# Designing a nanobody against a carrier domain

The target was a carrier domain-containing protein from Saccharophagus degradans, or possibly one domain of it.

Target sequence: MSEEIKEVVAEIFIEVFEWDTLPPVESIDQSTISNWDSMKQLSLVTAIESEFEIAFSLDTAIAITSFNKAVEAVVAHLA

Starting nanobody: QVQLQESGGGLVQAGGSLRLSCAASGSPVSTNTMGWYRQAPGKEREFVAGIGILGITNYADSVKGRFTISRDNAKNTVYLQMNSLKPEDTAVYYCAVLKRLRGASYIPSESDAEYWGQGTQVTVSS

A model of the two together, with the target as the first chain:
């Protein structure tokens, strides 16, 4: 389950950021990714919500600031 | 447009081994979920093995422990190592790019594939 969620989240990041290569997942972080602005944040959250059929609280949506936090948010909501 | 070209098929005796290759162009294998399917005469095309963007692998129960999917991102190529081959493994093997998968333990169907190769024949004699 968790591994399958990670695969889907990775695909979403590639789509949103239009990457040709996935960076190391530990480096996928808002502080490291220079073009991760509020529009990208909204796109990420919206895509994750649509894909997993989740409605995140505002606090959760704001906290999705890395690959690992995105995965944690999905896992917690589906648990 | 994505193009997939399989190679490495052929005739092999039961218990033998064969490695299939799938050269991709038009899209990186590193950013796609890739898979192998097979179709025996008179049967539906069925999932064999898949490899995700993070390298997580999935196998049909009938091949688990005998087949290994892998990829070489530098060569933009996916492989299927087939060991301990049985006559029931005889089929045309297809490389595919899969749509986004959902759910835990999901085994892809034919409709989950977006792009297909032309296929390579594998024949296992007894």
């Amino acid at each position: 389950m968790s591994e399958e969620i990670k695969e889907v989240v990775a695909e979403i990041f590639i789509e949103v950021f239009e990457w040709d290569t996935l960076p190391p997942v530990e480096s996928i972080d808002q502080s490291t990714i220079s073009n991760w602005d509020s529009m990208k944040q909204l796109s990420l959250v919206t895509a994750i919500e649509s894909e997993f059929e989740i409605a995140f609280s505002l606090d959760t949506a704001i906290a999705i600031t890395s690959f690992n936090k995105a995965v944690e948010a999905v896992v917690a909501h589906l648990a | 447009q994505v193009q997939l070209q399989e190679s490495g098929g052929g005739l092999v005796q039961a218990g033998g081994s064969l490695r299939l290759s799938c050269a991709a162009s038009g899209s990186p294998v590193s950013t796609n979920t890739m898979g192998w399917y097979r179709q025996a005469p008179g049967k539906e095309r069925e999932f064999v093995a898949g490899i995700g963007i993070l390298g997580i692998t999935n196998y049909a129960d009938s091949v688990k422990g005998r087949f290994t999917i892998s990829r070489d991102n530098a060569k933009n190529t996916v492989y299927l190592q087939m060991n301990s081959l049985k006559p029931e493994d005889t089929a045309v093997y297809y490389c595919a790019v899969l749509k986004r998968l959902r759910g835990a333990s999901y085994i892809p169907s034919e409709s989950d594939a977006e792009y297909w190769g032309q296929g390579t024949q594998v024949t296992v004699s007894s």

The site was largely helical and acidic. The nanobody's CDR1 lay against target I14, D20 and T21, CDR2 gathered around target E7, and CDR3 reached target E4, E11, E15 and E51. Numbering is sequential along each chain, not an antibody scheme.

All structures and binding effects were predicted by computer, not measured. Each nanobody mutant was built on and compared with the baseline, the best design so far, and only improvements were carried forward.

## 1. R to F at position 100, L to V at position 101

With these CDR3 mutations, the baseline was predicted to remain the better binder. Binder R100 had formed salt bridges with target E11, E15 and E51, while L101 only grazed the surface. The mutant could not be placed reliably. Lost charge pairing was a plausible cause, though neither mutation was isolated.

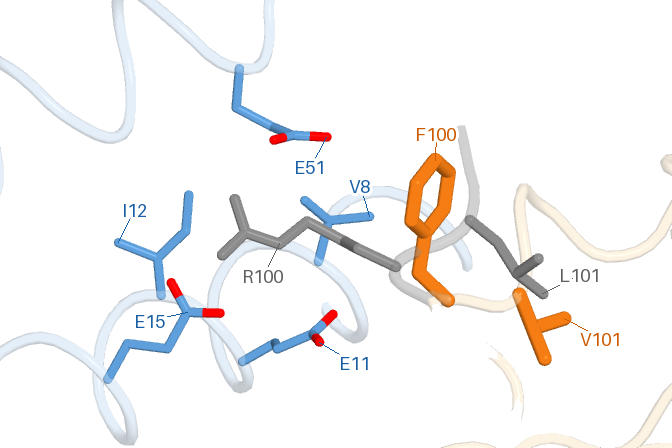
R100F and L101V laid onto the baseline pose, with old side chains gray, new ones orange, and target residues including E11, E15 and E51 blue. Here and below, any dashes link polar atoms that lie close in one sampled model; only those that persist from model to model count as bonds in the text.

## 2. G to V at position 103

Predicted binding after this CDR3 mutation remained comparable. Neither glycine nor the small hydrophobic valine made lasting contact with the target.

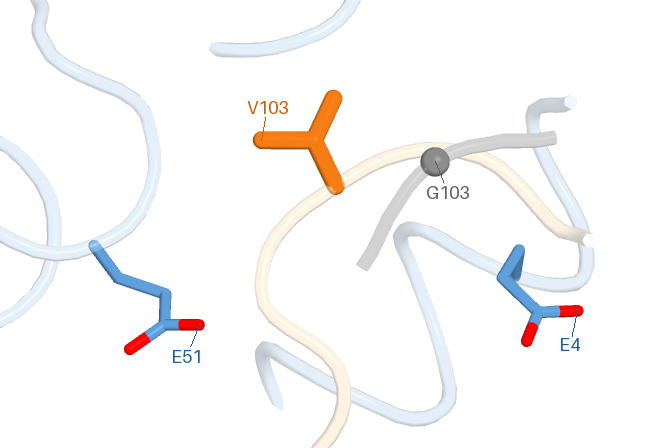
G103V with target E4 and E51.

## 3. G to R at position 52, G to F at position 103

This pair was expected to improve binding and entered the baseline. In CDR2, G52 had only brushed target E7; arginine rested against it and formed a salt bridge with target E11. Binder position 103, previously unengaged, now met target E4, I5, V8 and F52, with a backbone hydrogen bond to E51. Phenylalanine apparently reached a hydrophobic patch that valine could not, but either mutation could have supplied the gain.

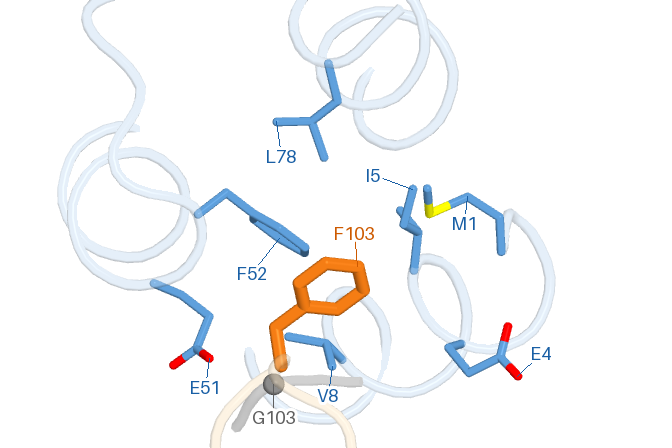
G103F with target I5, V8, E51 and F52, the old binder laid onto the new pose.

## 4. I to F at position 53, R to T at position 102

For this binder, these mutations were predicted to hinder binding greatly. In CDR2, I53 had nestled against target E11 and I14, while R102 in CDR3 skimmed target E51 and E53. No dependable pose emerged. The ring may have been too bulky, or the lost charge may have mattered.

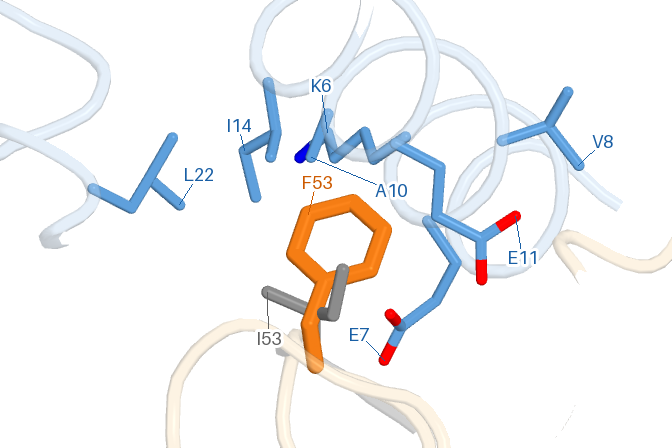
I53F laid onto the baseline pose, with target E7, E11 and I14.

## 5. I to N at position 53

Once this mutation was made, the baseline was by far the better predicted binder. The mutant had no trustworthy pose. Polar asparagine probably could not replace isoleucine's hydrophobic contact with target I14.

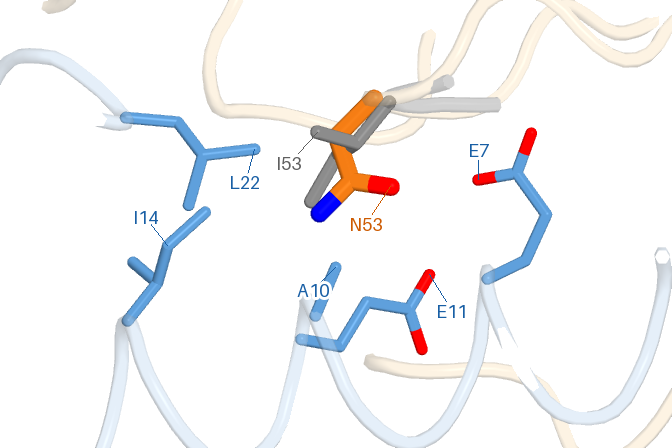
I53N laid onto the baseline pose, with target E11 and I14.

## 6. P to I at position 28, R to S at position 100

Modelled binding after these mutations deteriorated sharply. P28 in CDR1 had touched target D20, and binder R100 had paired with target E15 and E51. The new arrangement was uncertain. Serine cannot form those salt bridges, although losing the rigid proline may also have contributed.

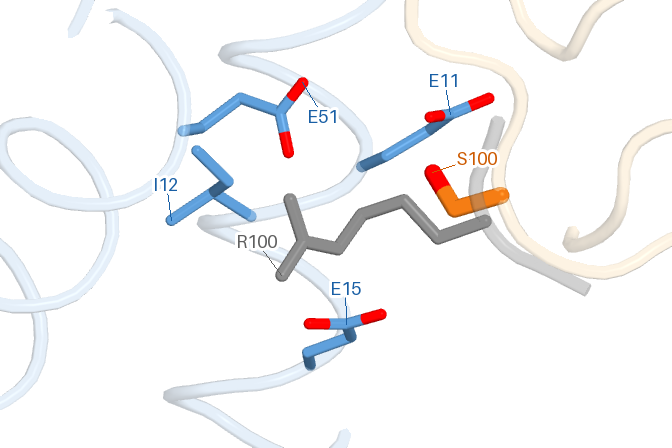
R100S laid onto the baseline pose, with target E11, E15 and E51.

## 7. I to S at position 56, A to R at position 104

These mutations were expected to improve binding greatly, and both were kept. In CDR2, I56 had lain against target E3, E4 and E7. Serine preserved the backbone hydrogen bond to E7 and added hydrogen bonds to E3 and E7. In CDR3, R104 gained a backbone hydrogen bond to target E4, where alanine had made no stable contact. A hydroxyl and a positive charge both plausibly suited this acidic surface, but their shares were not separated.

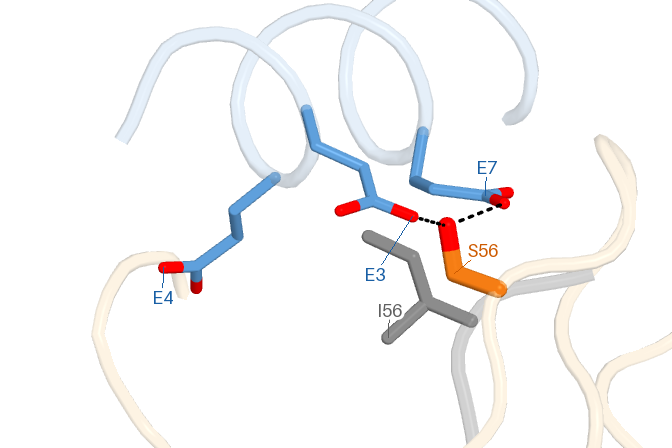
I56S with target E3, E4 and E7.

## 8. T to L at position 31

For this binder, the CDR1 mutation was computed to be binding-neutral. Leucine kept threonine's contacts with target I14, D20 and T21 and also reached L22, without evident benefit.

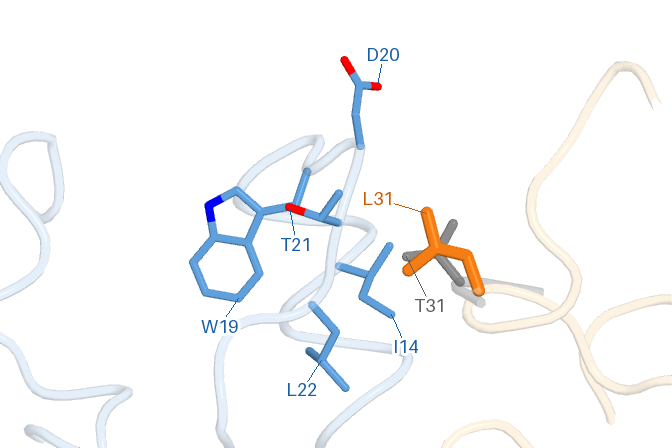
T31L with target I14, D20, T21 and L22.

## 9. R to Q at position 52, R to K at position 100

With this pair in place, the baseline was predicted to bind better. Binder Q52 still touched target E7 but lost the salt bridge to E11. Binder K100 paired with target E15 but no longer engaged E11 or E51. Arginine's broad charged head seemed better at spanning glutamates, though either loss could explain the result.

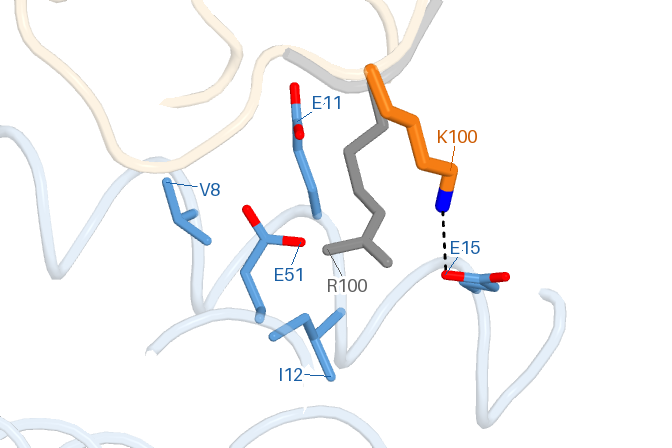
R100K with target E11, E15 and E51.

## 10. L to M at position 101, R to S at position 104

Predicted binding after these mutations deteriorated. Methionine, like leucine, hardly met the target, whereas binder S104 lost the backbone hydrogen bond to target E4. That loss, along with the positive charge, made position 104 the likelier cause.

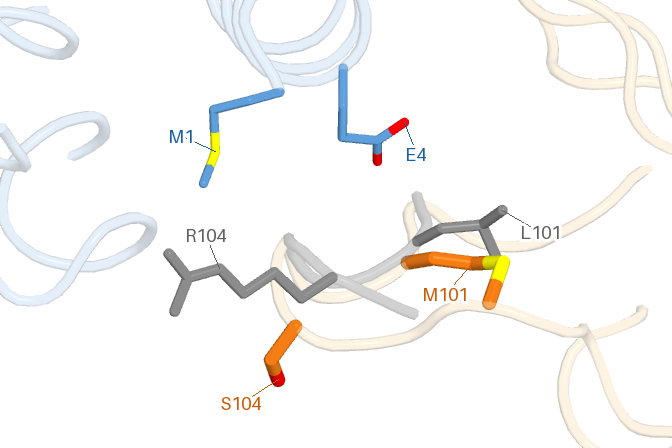
L101M and R104S with target M1 and E4.

## 11. L to T at position 54

This CDR2 mutation was expected to weaken binding severely. Leucine had covered target K6, E7 and A10, with a backbone hydrogen bond to E7. The mutant lacked a reliable pose; shorter, polar, beta-branched threonine presumably fitted that surface poorly.

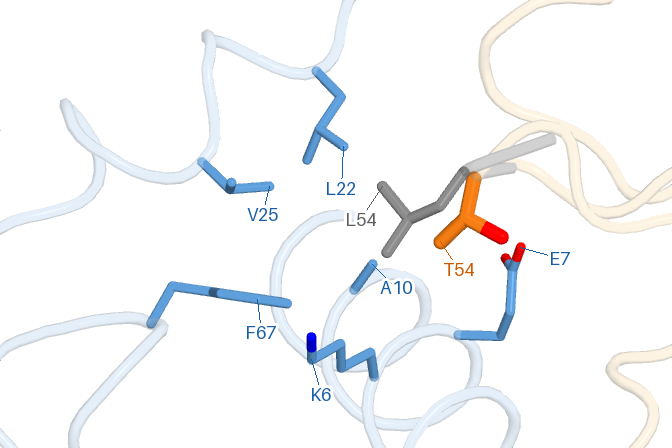
L54T laid onto the baseline pose, with target K6, E7 and A10.

## 12. R to H at position 52

For this binder, the mutation greatly hindered predicted binding. Histidine stayed against target E7 but lost the salt bridge to E11, and new contacts from binder L101 did not compensate. This single change suggested that arginine's reach and charge mattered here.

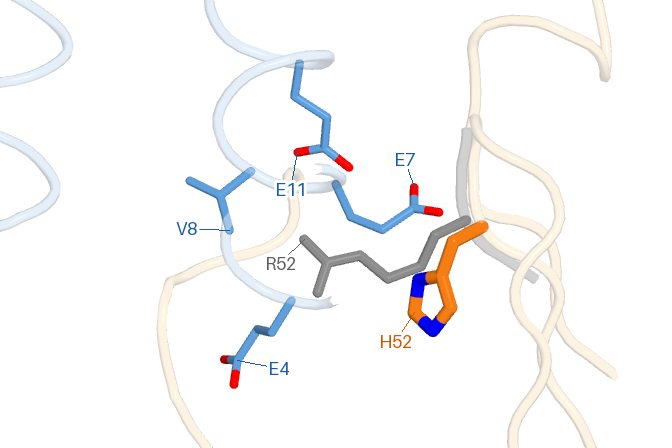
R52H with target E7 and E11.

## 13. L to I at position 54, S to Y at position 105

After these mutations, the baseline was expected to be much the better binder. Binder L54 had lain across target K6, E7 and A10, while S105 in CDR3 only grazed target E4. The mutant could not be positioned with confidence. Isoleucine shares threonine's beta branch, hinting at a shape problem, but the bulky tyrosine could also have been responsible.

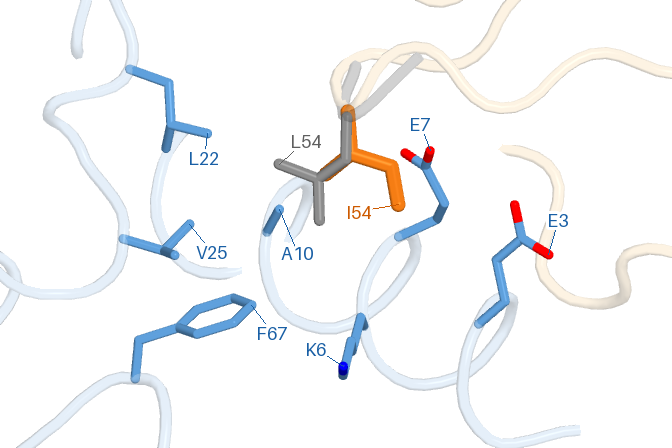
L54I laid onto the baseline pose, with target K6, E7 and A10.

## 14. I to V at position 53

Computed binding after this mutation improved, and valine joined the baseline. It kept the backbone hydrogen bond to target E7 and the packing against E11 and I14, so the contacts did not explain the gain.

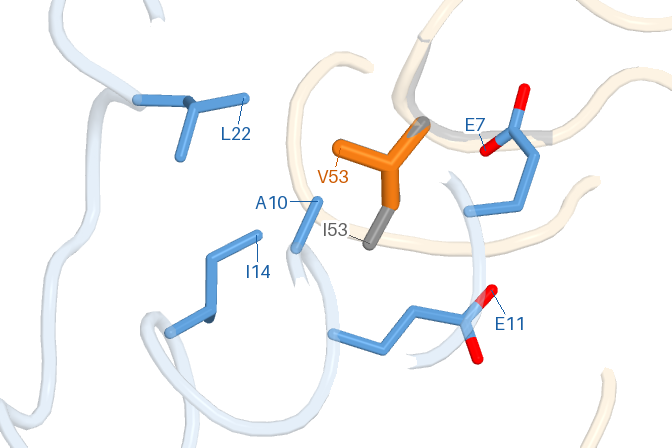
I53V with target E7, E11 and I14.

## 15. L to K at position 101

This mutation was expected to weaken binding. Lysine, like leucine, merely skimmed target E11 and E51. However, binder R102 lost its salt bridge to target E51, and binder F103 its packing there, suggesting a disturbed loop.

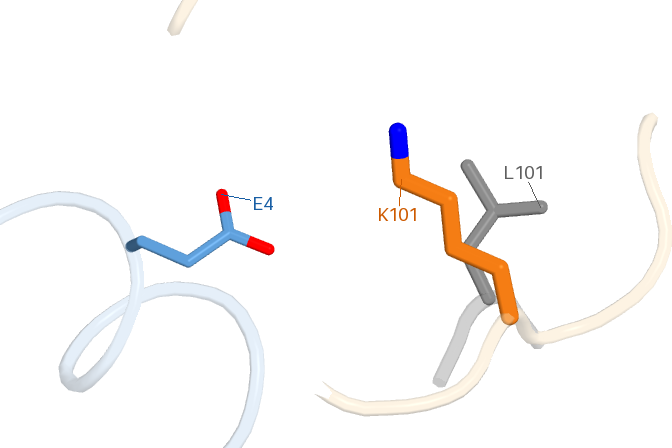
L101K with target E4.

## 16. V to I at position 53, L to F at position 101

For this binder, the pair was predicted to hinder binding greatly. Isoleucine kept valine's contacts but reversed the gain of mutant 14. Unlike leucine, binder F101 settled against target E11, I12, E15 and E51, and binder R52 gained a salt bridge to target E4. Yet target E51 lost its salt bridge with binder R100 and its packing with binder F103, which may have added to the cost.

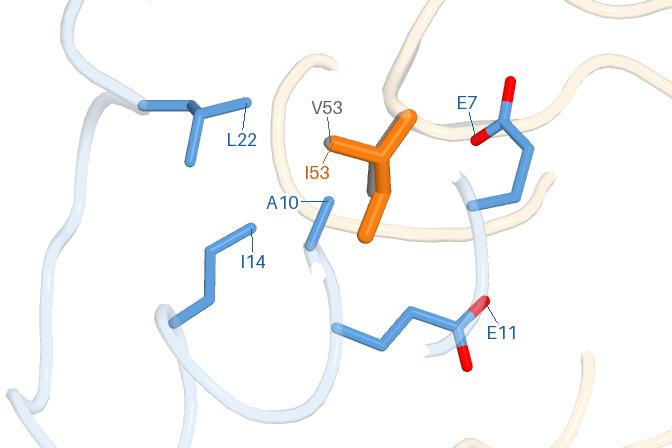
V53I with target E7, E11 and I14.

## The final design and its lessons

Mutant 14 was the best overall, with a confidently modelled interface and far better predicted binding than the start. It carried G to R at position 52, I to V at 53, I to S at 56, G to F at 103 and A to R at 104.

Final nanobody: QVQLQESGGGLVQAGGSLRLSCAASGSPVSTNTMGWYRQAPGKEREFVAGIRVLGSTNYADSVKGRFTISRDNAKNTVYLQMNSLKPEDTAVYYCAVLKRLRFRSYIPSESDAEYWGQGTQVTVSS

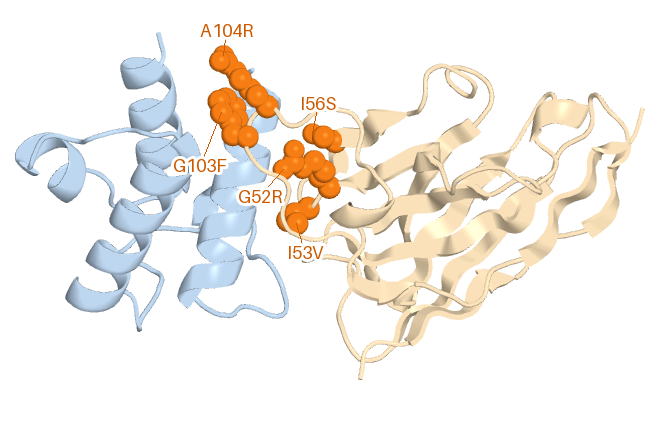
The final complex, with the target pale blue, the binder pale orange and side chains that differ from the start as orange spheres.

The predictions favored arginine at binder positions 52 and 100, pairing with target E11, E15 and E51. In CDR2, whose backbone hydrogen-bonded to target E7, they preferred a small hydrophobic valine at 53 and leucine at 54. They also favored designs with serine at 56 beside target E7, phenylalanine at 103 over target I5, V8, F52 and L78, and arginine at 104 near target E4, although each arrived with another mutation.

The clearest things to avoid were polar replacements at binder positions 53 and 54, loss of the salt-bridging arginines, and changes at 101 that cost neighboring contacts with target E51. Even on this acidic site, extra positive charge or extra contact did not guarantee better predicted binding.